# A helical minibinder against an organic hydroperoxide resistance protein-like target

An isoleucine on a strand stands out in this site, offering a greasy side chain among largely polar neighbours. It belongs to the target, the organic hydroperoxide resistance protein-like protein of Mycoplasma pneumoniae, paired here with an 88-residue minibinder. Every structure and outcome described comes from prediction, and none has been measured.

Target sequence: MAVIYKTTAHASAGREGVVQTVDGFTVSLAFPKPGATHQDKNNPEQLFASAYAGCFSQAVRVVLQQHQLQLATQPIVGVSVELHDQDGLFHIKAGVELAITGVDQTTAQTVITAAHAMCPFSRLIKPENFLGLTLNGAKL

Starting binder: GGRKRLTQEEYAEFLQALFAVAEQVPSKRKAGRAQTILRDFLREVFEDGGKHFDALAEEMKEQVKPLLSEDQFAQVERIAERIERRLQ

Predicted structure:
Amino acid sequence: MAVIYKTTAHASAGREGVVQTVDGFTVSLAFPKPGATHQDKNNPEQLFASAYAGCFSQAVRVVLQQHQLQLATQPIVGVSVELHDQDGLFHIKAGVELAITGVDQTTAQTVITAAHAMCPFSRLIKPENFLGLTLNGAKL
Amino acid sequence: GGRKRLTQEEYAEFLQALFAVAEQVPSKRKAGRAQTILRDFLREVFEDGGKHFDALAEEMKEQVKPLLSEDQFAQVERIAERIERRLQ
């Protein structure tokens, strides 16, 4: 067993404060506003979606390399995050989509499912909080 | 027949084409906002079979135009025309 990377993030004041990592990544936080954009601030849901999308995108790249596939156009990974309120008890759900061309449908399905099995964030998220996989616009 | 729908392959191809335009935008914040507008547009067109294409396209164009150069916006317009032809 080996730890190959460790980082720490600190925050105070919740969504009215700042998140900062030990290596200087910094984000000012806010609550999500319906229909509004966050000009200079972000929220934890965006940070999770971004982290998950990056992780999954790398997993897709590794799976393509394992299958010796070189695509003319890079696949696009998207992560949707929903914030749910059940009588004051908050939870998030997340889903993953992949847009990929240059392979047949069977291969595309293999890529997204293998990437899902490989991605550390997919393996971390509880099944009851997972919204599913969407491939090229169609939910699996 | 009726109005055609985008296939899954067409959805992915058009999404990649639209994102390639947004990636030309130097500002990362503006590029990300453009990607969101373009993705939401294409997803709605895909899901509703293009029933409301004209309204969705006009809304998308108004929202994305301030984020793009004149050339980049023209590229989006040409892609939207290609989508419209595929729906016919």

At the start, binder helix 1 gathers L15, Q16 and F19 around that isoleucine, target I76. Binder Q16 also hydrogen-bonds to target T101 and the backbone of Q74. Binder Q8, Y11 and A12 cover the target's N136–A138 loop, with A12 also touching target A99. From helix 2, F46 meets target G137, and R29 reaches target H38 and Q39.

All mutations are in the binder. Each variant is made from, and compared with, the working design, meaning the best so far.

1. E44Q+K65R leaves the modelled interaction about the same. Neither position, in helices 2 and 3 respectively, holds a contact with the target before or after. Binder R29 and R33 newly touch target D40 and T37, to no evident benefit, and the starting sequence remains the working design.

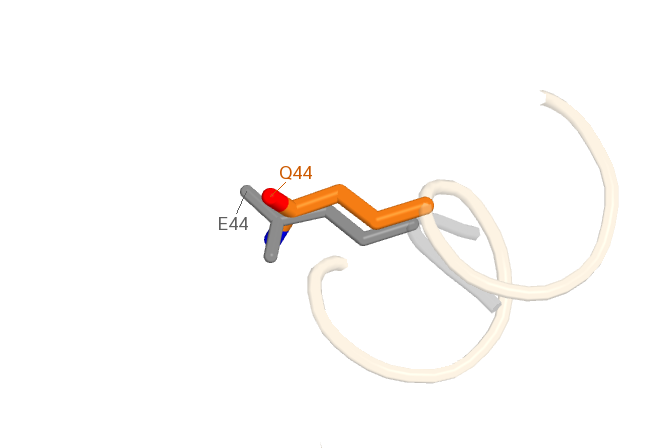
E44Q, with the old side chain gray and the new one orange; target residues, blue in close-ups, are too distant to appear here. The close-ups each come from a single predicted structure, whose polar contacts are dashed; the discussion ignores those that don't recur across predictions.

2. Q8E+A12M makes the binder far less likely to bind, by the model. Binder Q8 lies against target N136 and A138, and A12 against target A99 and N136, but the variant cannot be placed reliably. Methionine may crowd a space suited to a methyl group, or the new charge may be unwelcome. Neither is kept.

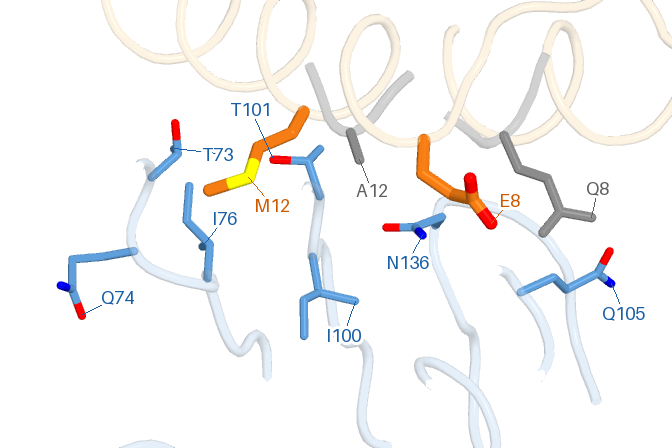
A12M and Q8E, with target residues including I76, T101, Q105 and N136.

3. With L15K+F46Y, the modelled interaction gets much weaker, and the pair is dropped. Binder L15 normally touches target I76, and F46 touches target G137; no dependable arrangement survives the change. A charge beside the isoleucine is a plausible cause, though the added tyrosine hydroxyl could also interfere.

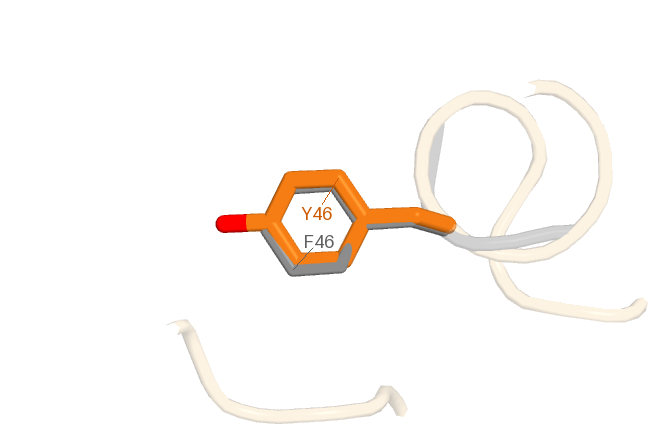
F46Y, with the old binder laid onto the new pose and no target residue near enough to draw.

4. I37A+K65R makes the modelled interaction slightly stronger and becomes the working design. One mutation trims a helix 2 side chain, while the other preserves a positive charge in helix 3. Neither position engages the target in either form, so contacts do not explain the small gain.

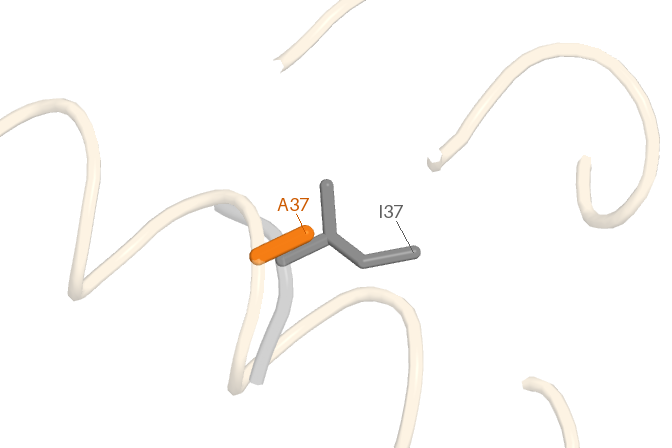
I37A, with no target residue within drawing range.

5. Q16I+F46T is less likely to bind, by the model, and is set aside. Isoleucine at binder position 16 still touches target I76, but gives up packing on T73 and T101 and the hydrogen bonds to Q74 and T101. Binder T46 does not hold target G137, and binder L15 loses target I76. New contacts from binder R33 and R39 to target T37 and E97 apparently fail to compensate, though either mutation could carry the cost.

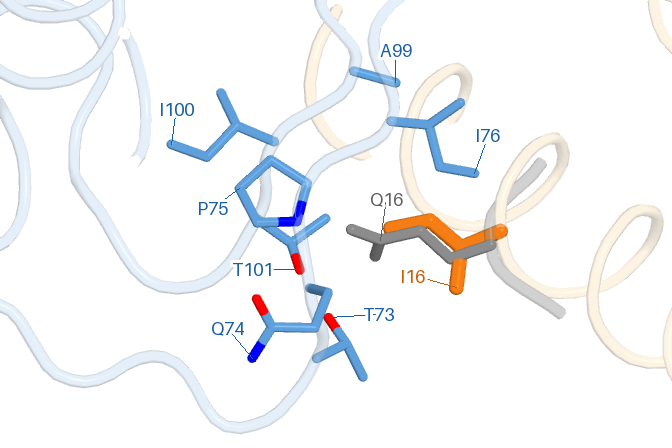
Q16I, with target residues including T73, Q74, I76 and T101.

6. S27N+A37I brings no appreciable change in the modelled interaction and is not retained. Loop position 27 and the restored helix 2 isoleucine make no lasting target contact. Binder R33 gains a hydrogen bond to target T37, while binder Q8 loses one that the working design makes to target Q105. Any advantage of alanine at 37 seems small.

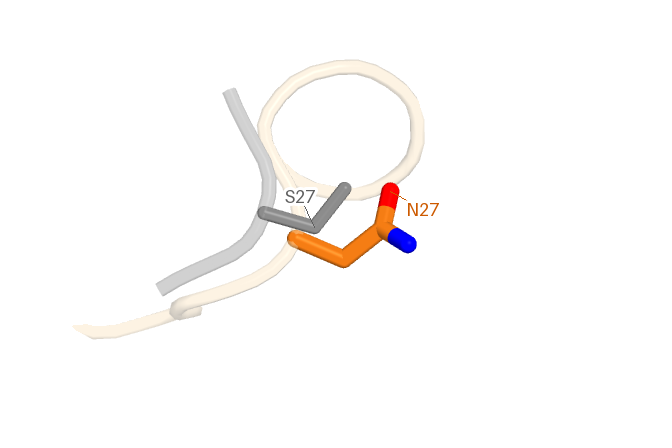
S27N, with no target residue close enough to show.

7. Y11S+Q16Y greatly weakens the modelled interaction and is discarded. The variant has no trustworthy placement. Serine removes the ring that covers target N136 and G137, while tyrosine probably cannot reproduce glutamine's hydrogen bonds to target Q74 and T101. Their separate effects are unknown.

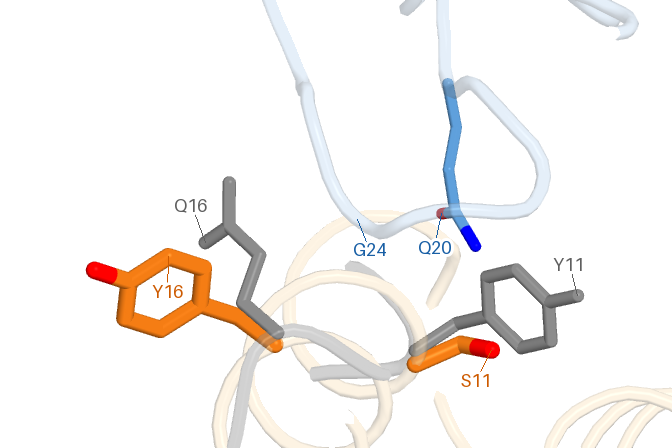
Q16Y and Y11S, with the old binder laid onto the new pose beside target Q20 and G24.

8. R33K+R86K is about as likely to bind as the working design, by the model, and is not adopted. Binder R33 rests on target T37, whereas lysine only grazes T37 through Q39; position 86, in helix 4, stays out of contact. Binder R29 adds contacts with target D40 and N42, and R39 with target S80. These may offset the loss of binder Q8's bond to target Q105 and of Q16's packing on target T101.

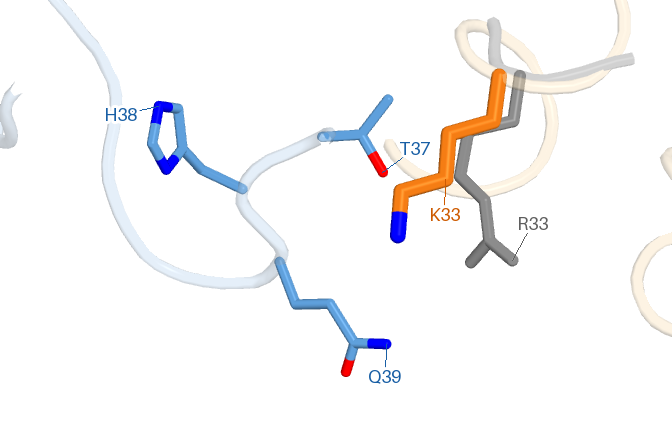
R33K beside target T37, H38 and Q39.

9. After A12W+R29L, binding is much less likely by the model, so the working design stands. No convincing complex emerges. Tryptophan is probably too large for alanine's place against target A99 and N136, and leucine's side chain cannot supply the hydrogen bond that binder R29 now makes to the target Q39 backbone.

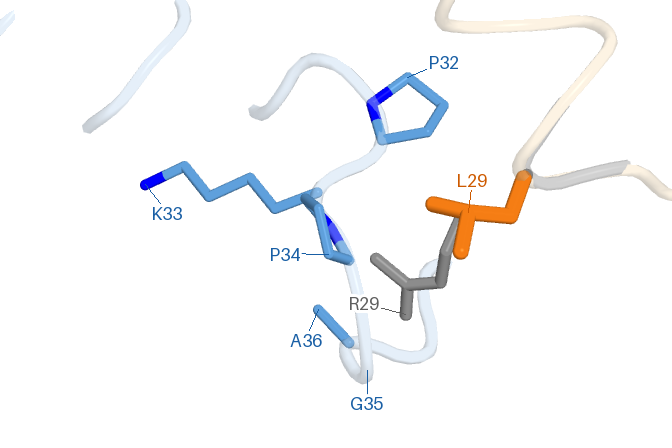
R29L, with the old binder laid onto the new pose near target P32 through A36.

10. S27N+L38F strengthens the modelled interaction, and both mutations are carried forward. Neither the loop residue nor the helix 2 residue has a stable target contact, before or after. Phenylalanine might improve the binder's own packing, but the contacts offer no explanation.

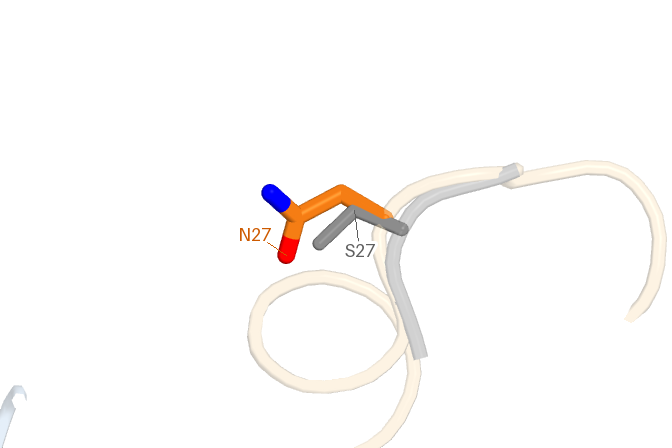
S27N, with no target residue near enough to appear.

11. The modelled interaction of A12F+R39T is far weaker, and the variant is rejected. It has no reliable docking position. An aromatic ring replaces the methyl group facing target A99 and N136, and threonine removes the salt bridge between R39, in binder helix 2, and target E97. Crowding at 12 would fit variants 2 and 9 too, although each enlargement comes with another mutation.

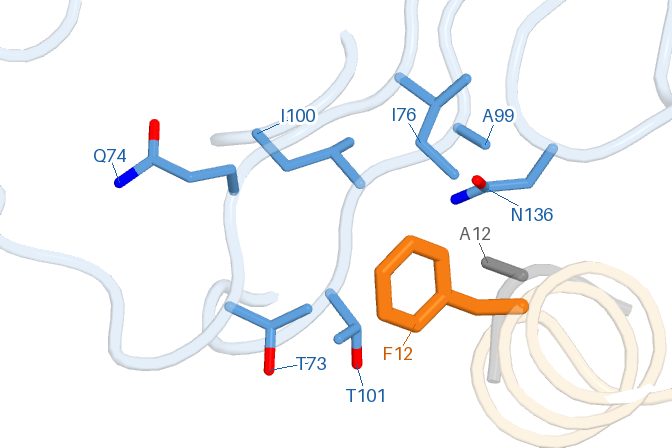
A12F, with target residues including I76, A99, T101 and N136.

12. F41W+E44Q holds the modelled interaction roughly level and goes no further. Both helix 2 positions remain without steady target contacts. Elsewhere, binder R33 settles against target T37, while binder Q8 loses its bond to target Q105 and R29 its packing on target Q39.

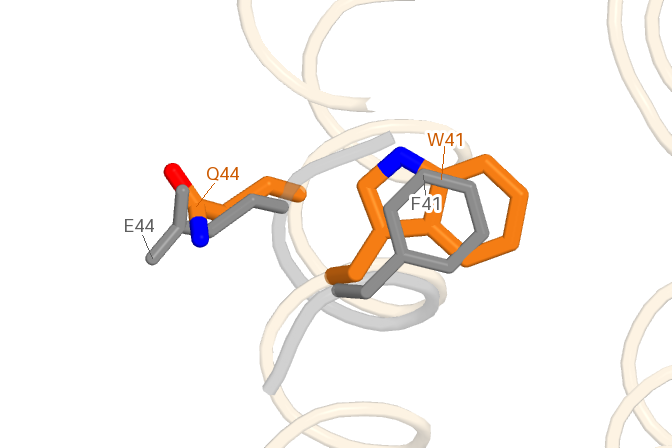
F41W and E44Q, with no target residue in drawing range.

13. By the model, Q8Y+F19W is far less likely to bind, and neither mutation is kept. Binder Q8 hydrogen-bonds to target Q105 and lies against N136 and A138, while binder F19 meets target I76. With both enlarged, the binder's placement becomes uncertain, suggesting that at least one position has little room to spare.

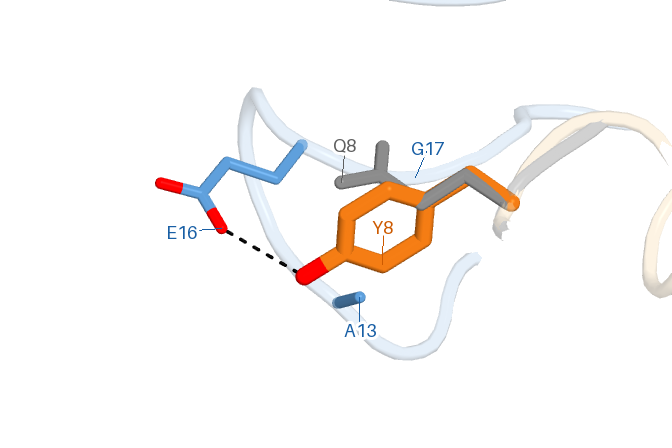
Q8Y, with the old binder laid onto the new pose near target A13, E16 and G17.

14. N27S+R39H makes little difference to the modelled interaction, leaving the working design in place. Position 27 still does not engage the target. Histidine replaces arginine's salt bridge to target E97 with a hydrogen bond and packing, so a full charge at binder position 39 appears unnecessary.

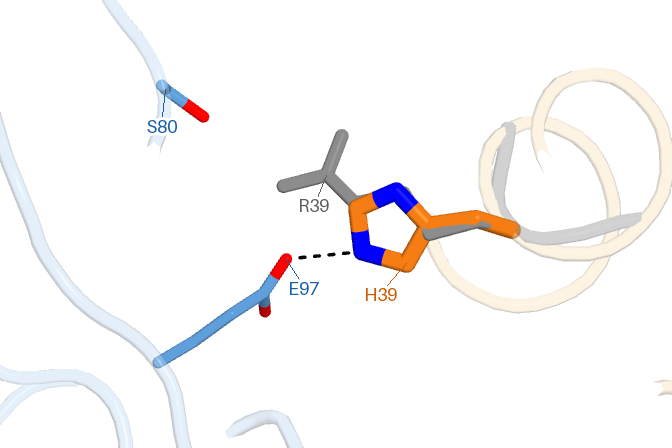
R39H with target S80 and E97.

15. With K28H+R43S, the modelled interaction gets stronger, and this helix 2 pair joins the working design. Position 28 has no persistent target contact either way. Serine gives up binder R43's salt bridge to target E97, while binder F46 extends its packing to target A138. That bridge may be dispensable with binder R39 already serving the same glutamate, but neither mutation is tested alone.

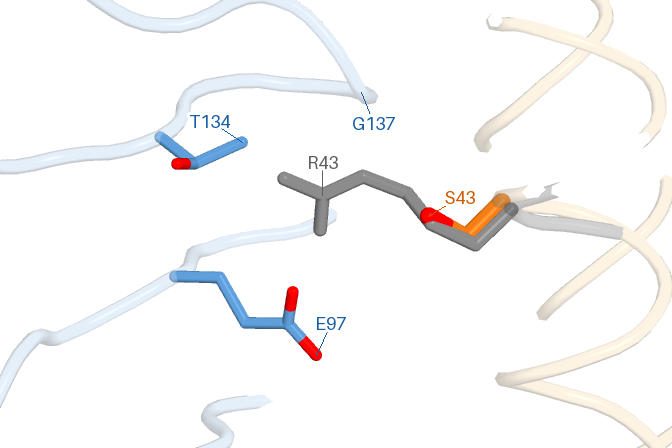
R43S with target E97, T134 and G137.

16. Q8Y+F19M leaves the modelled interaction much weaker and is abandoned. No arrangement is predicted with confidence. Tyrosine again replaces the glutamine contacting target Q105, N136 and A138, and flexible methionine replaces the ring on target I76. Q8Y is shared with variant 13, but both variants also remove F19, so either position could be responsible.

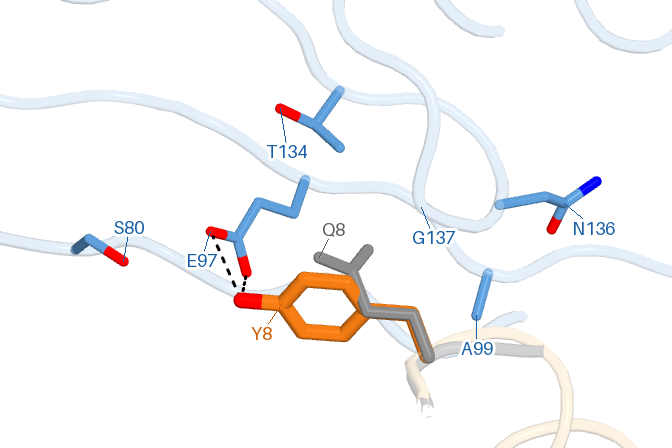
Q8Y, with the old binder laid onto the new pose and target residues including E97, A99 and N136.

17. Y11S+F19T sharply lowers the likelihood of binding, by the model, and is not taken forward. Small polar side chains replace the rings lying on target N136, G137 and I76, and the binder finds no well-defined position. Lost packing surface is the likely reason.

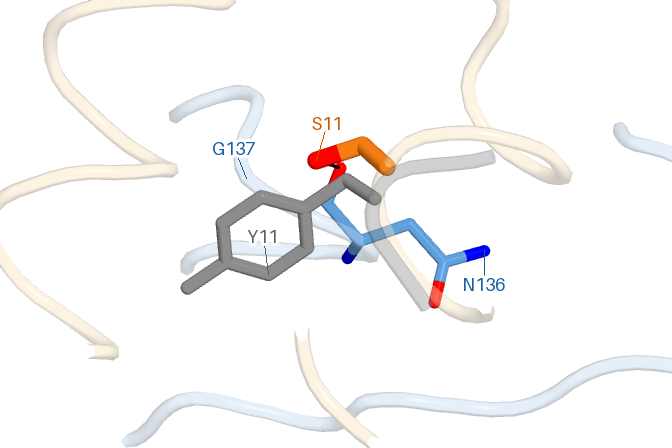
Y11S beside target N136 and G137.

18. Under H28K+E59R, the modelled interaction is essentially unchanged, and the working design stays. Neither the restored lysine nor the charge reversal in helix 3 makes a steady target contact, though binder R39 adds packing on target E97. The tolerance at 28 hints that R43S matters more in variant 15, without isolating it.

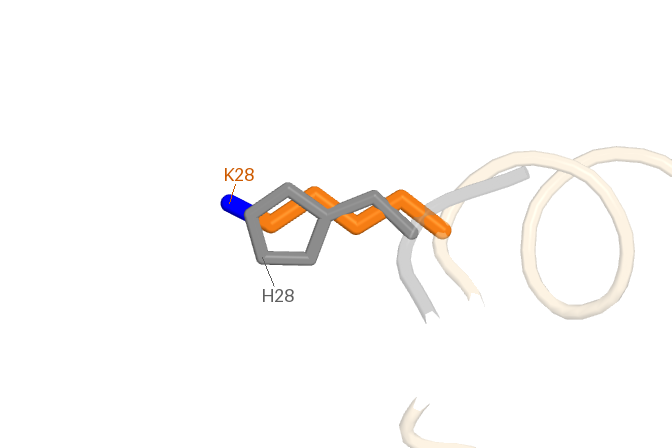
H28K, with no target residue close enough to draw.

The best design overall is variant 15, which carries S27N+K28H+I37A+L38F+R43S+K65R. Its modelled interaction is far stronger than the starting binder's, and its interface is predicted with moderate confidence.

Final binder: GGRKRLTQEEYAEFLQALFAVAEQVPNHRKAGRAQTAFRDFLSEVFEDGGKHFDALAEEMKEQVRPLLSEDQFAQVERIAERIERRLQ

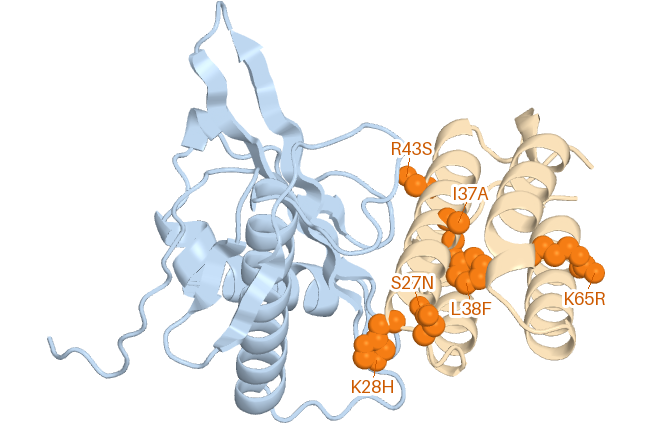
The whole final complex, with the target pale blue, the binder pale orange and side chains that differ from the start as orange spheres.

The predictions favor a binder that preserves the contact face of helix 1. That means nonpolar L15 and F19 against target I76, a glutamine at 16 to hydrogen-bond with target Q74 and T101, and a small residue at 12 facing target A99 and N136. Binder Q8 and the aromatic Y11, helped by F46 from helix 2, cover the target's N136–A138 loop. At the margins, binder E13, R29 and R33 touch target T101, Q39 and T37 respectively, and either arginine or histidine at 39 suits target E97.

Because mutations come in pairs, these preferences are inferences. The predicted gains all come from positions that end up without steady target contacts, which makes those the better places to vary. On the contact face, the predictions favor avoiding bulk at 12, charge at 15, replacement of the glutamines at 8 and 16, and loss of the rings at 11, 19 and 46.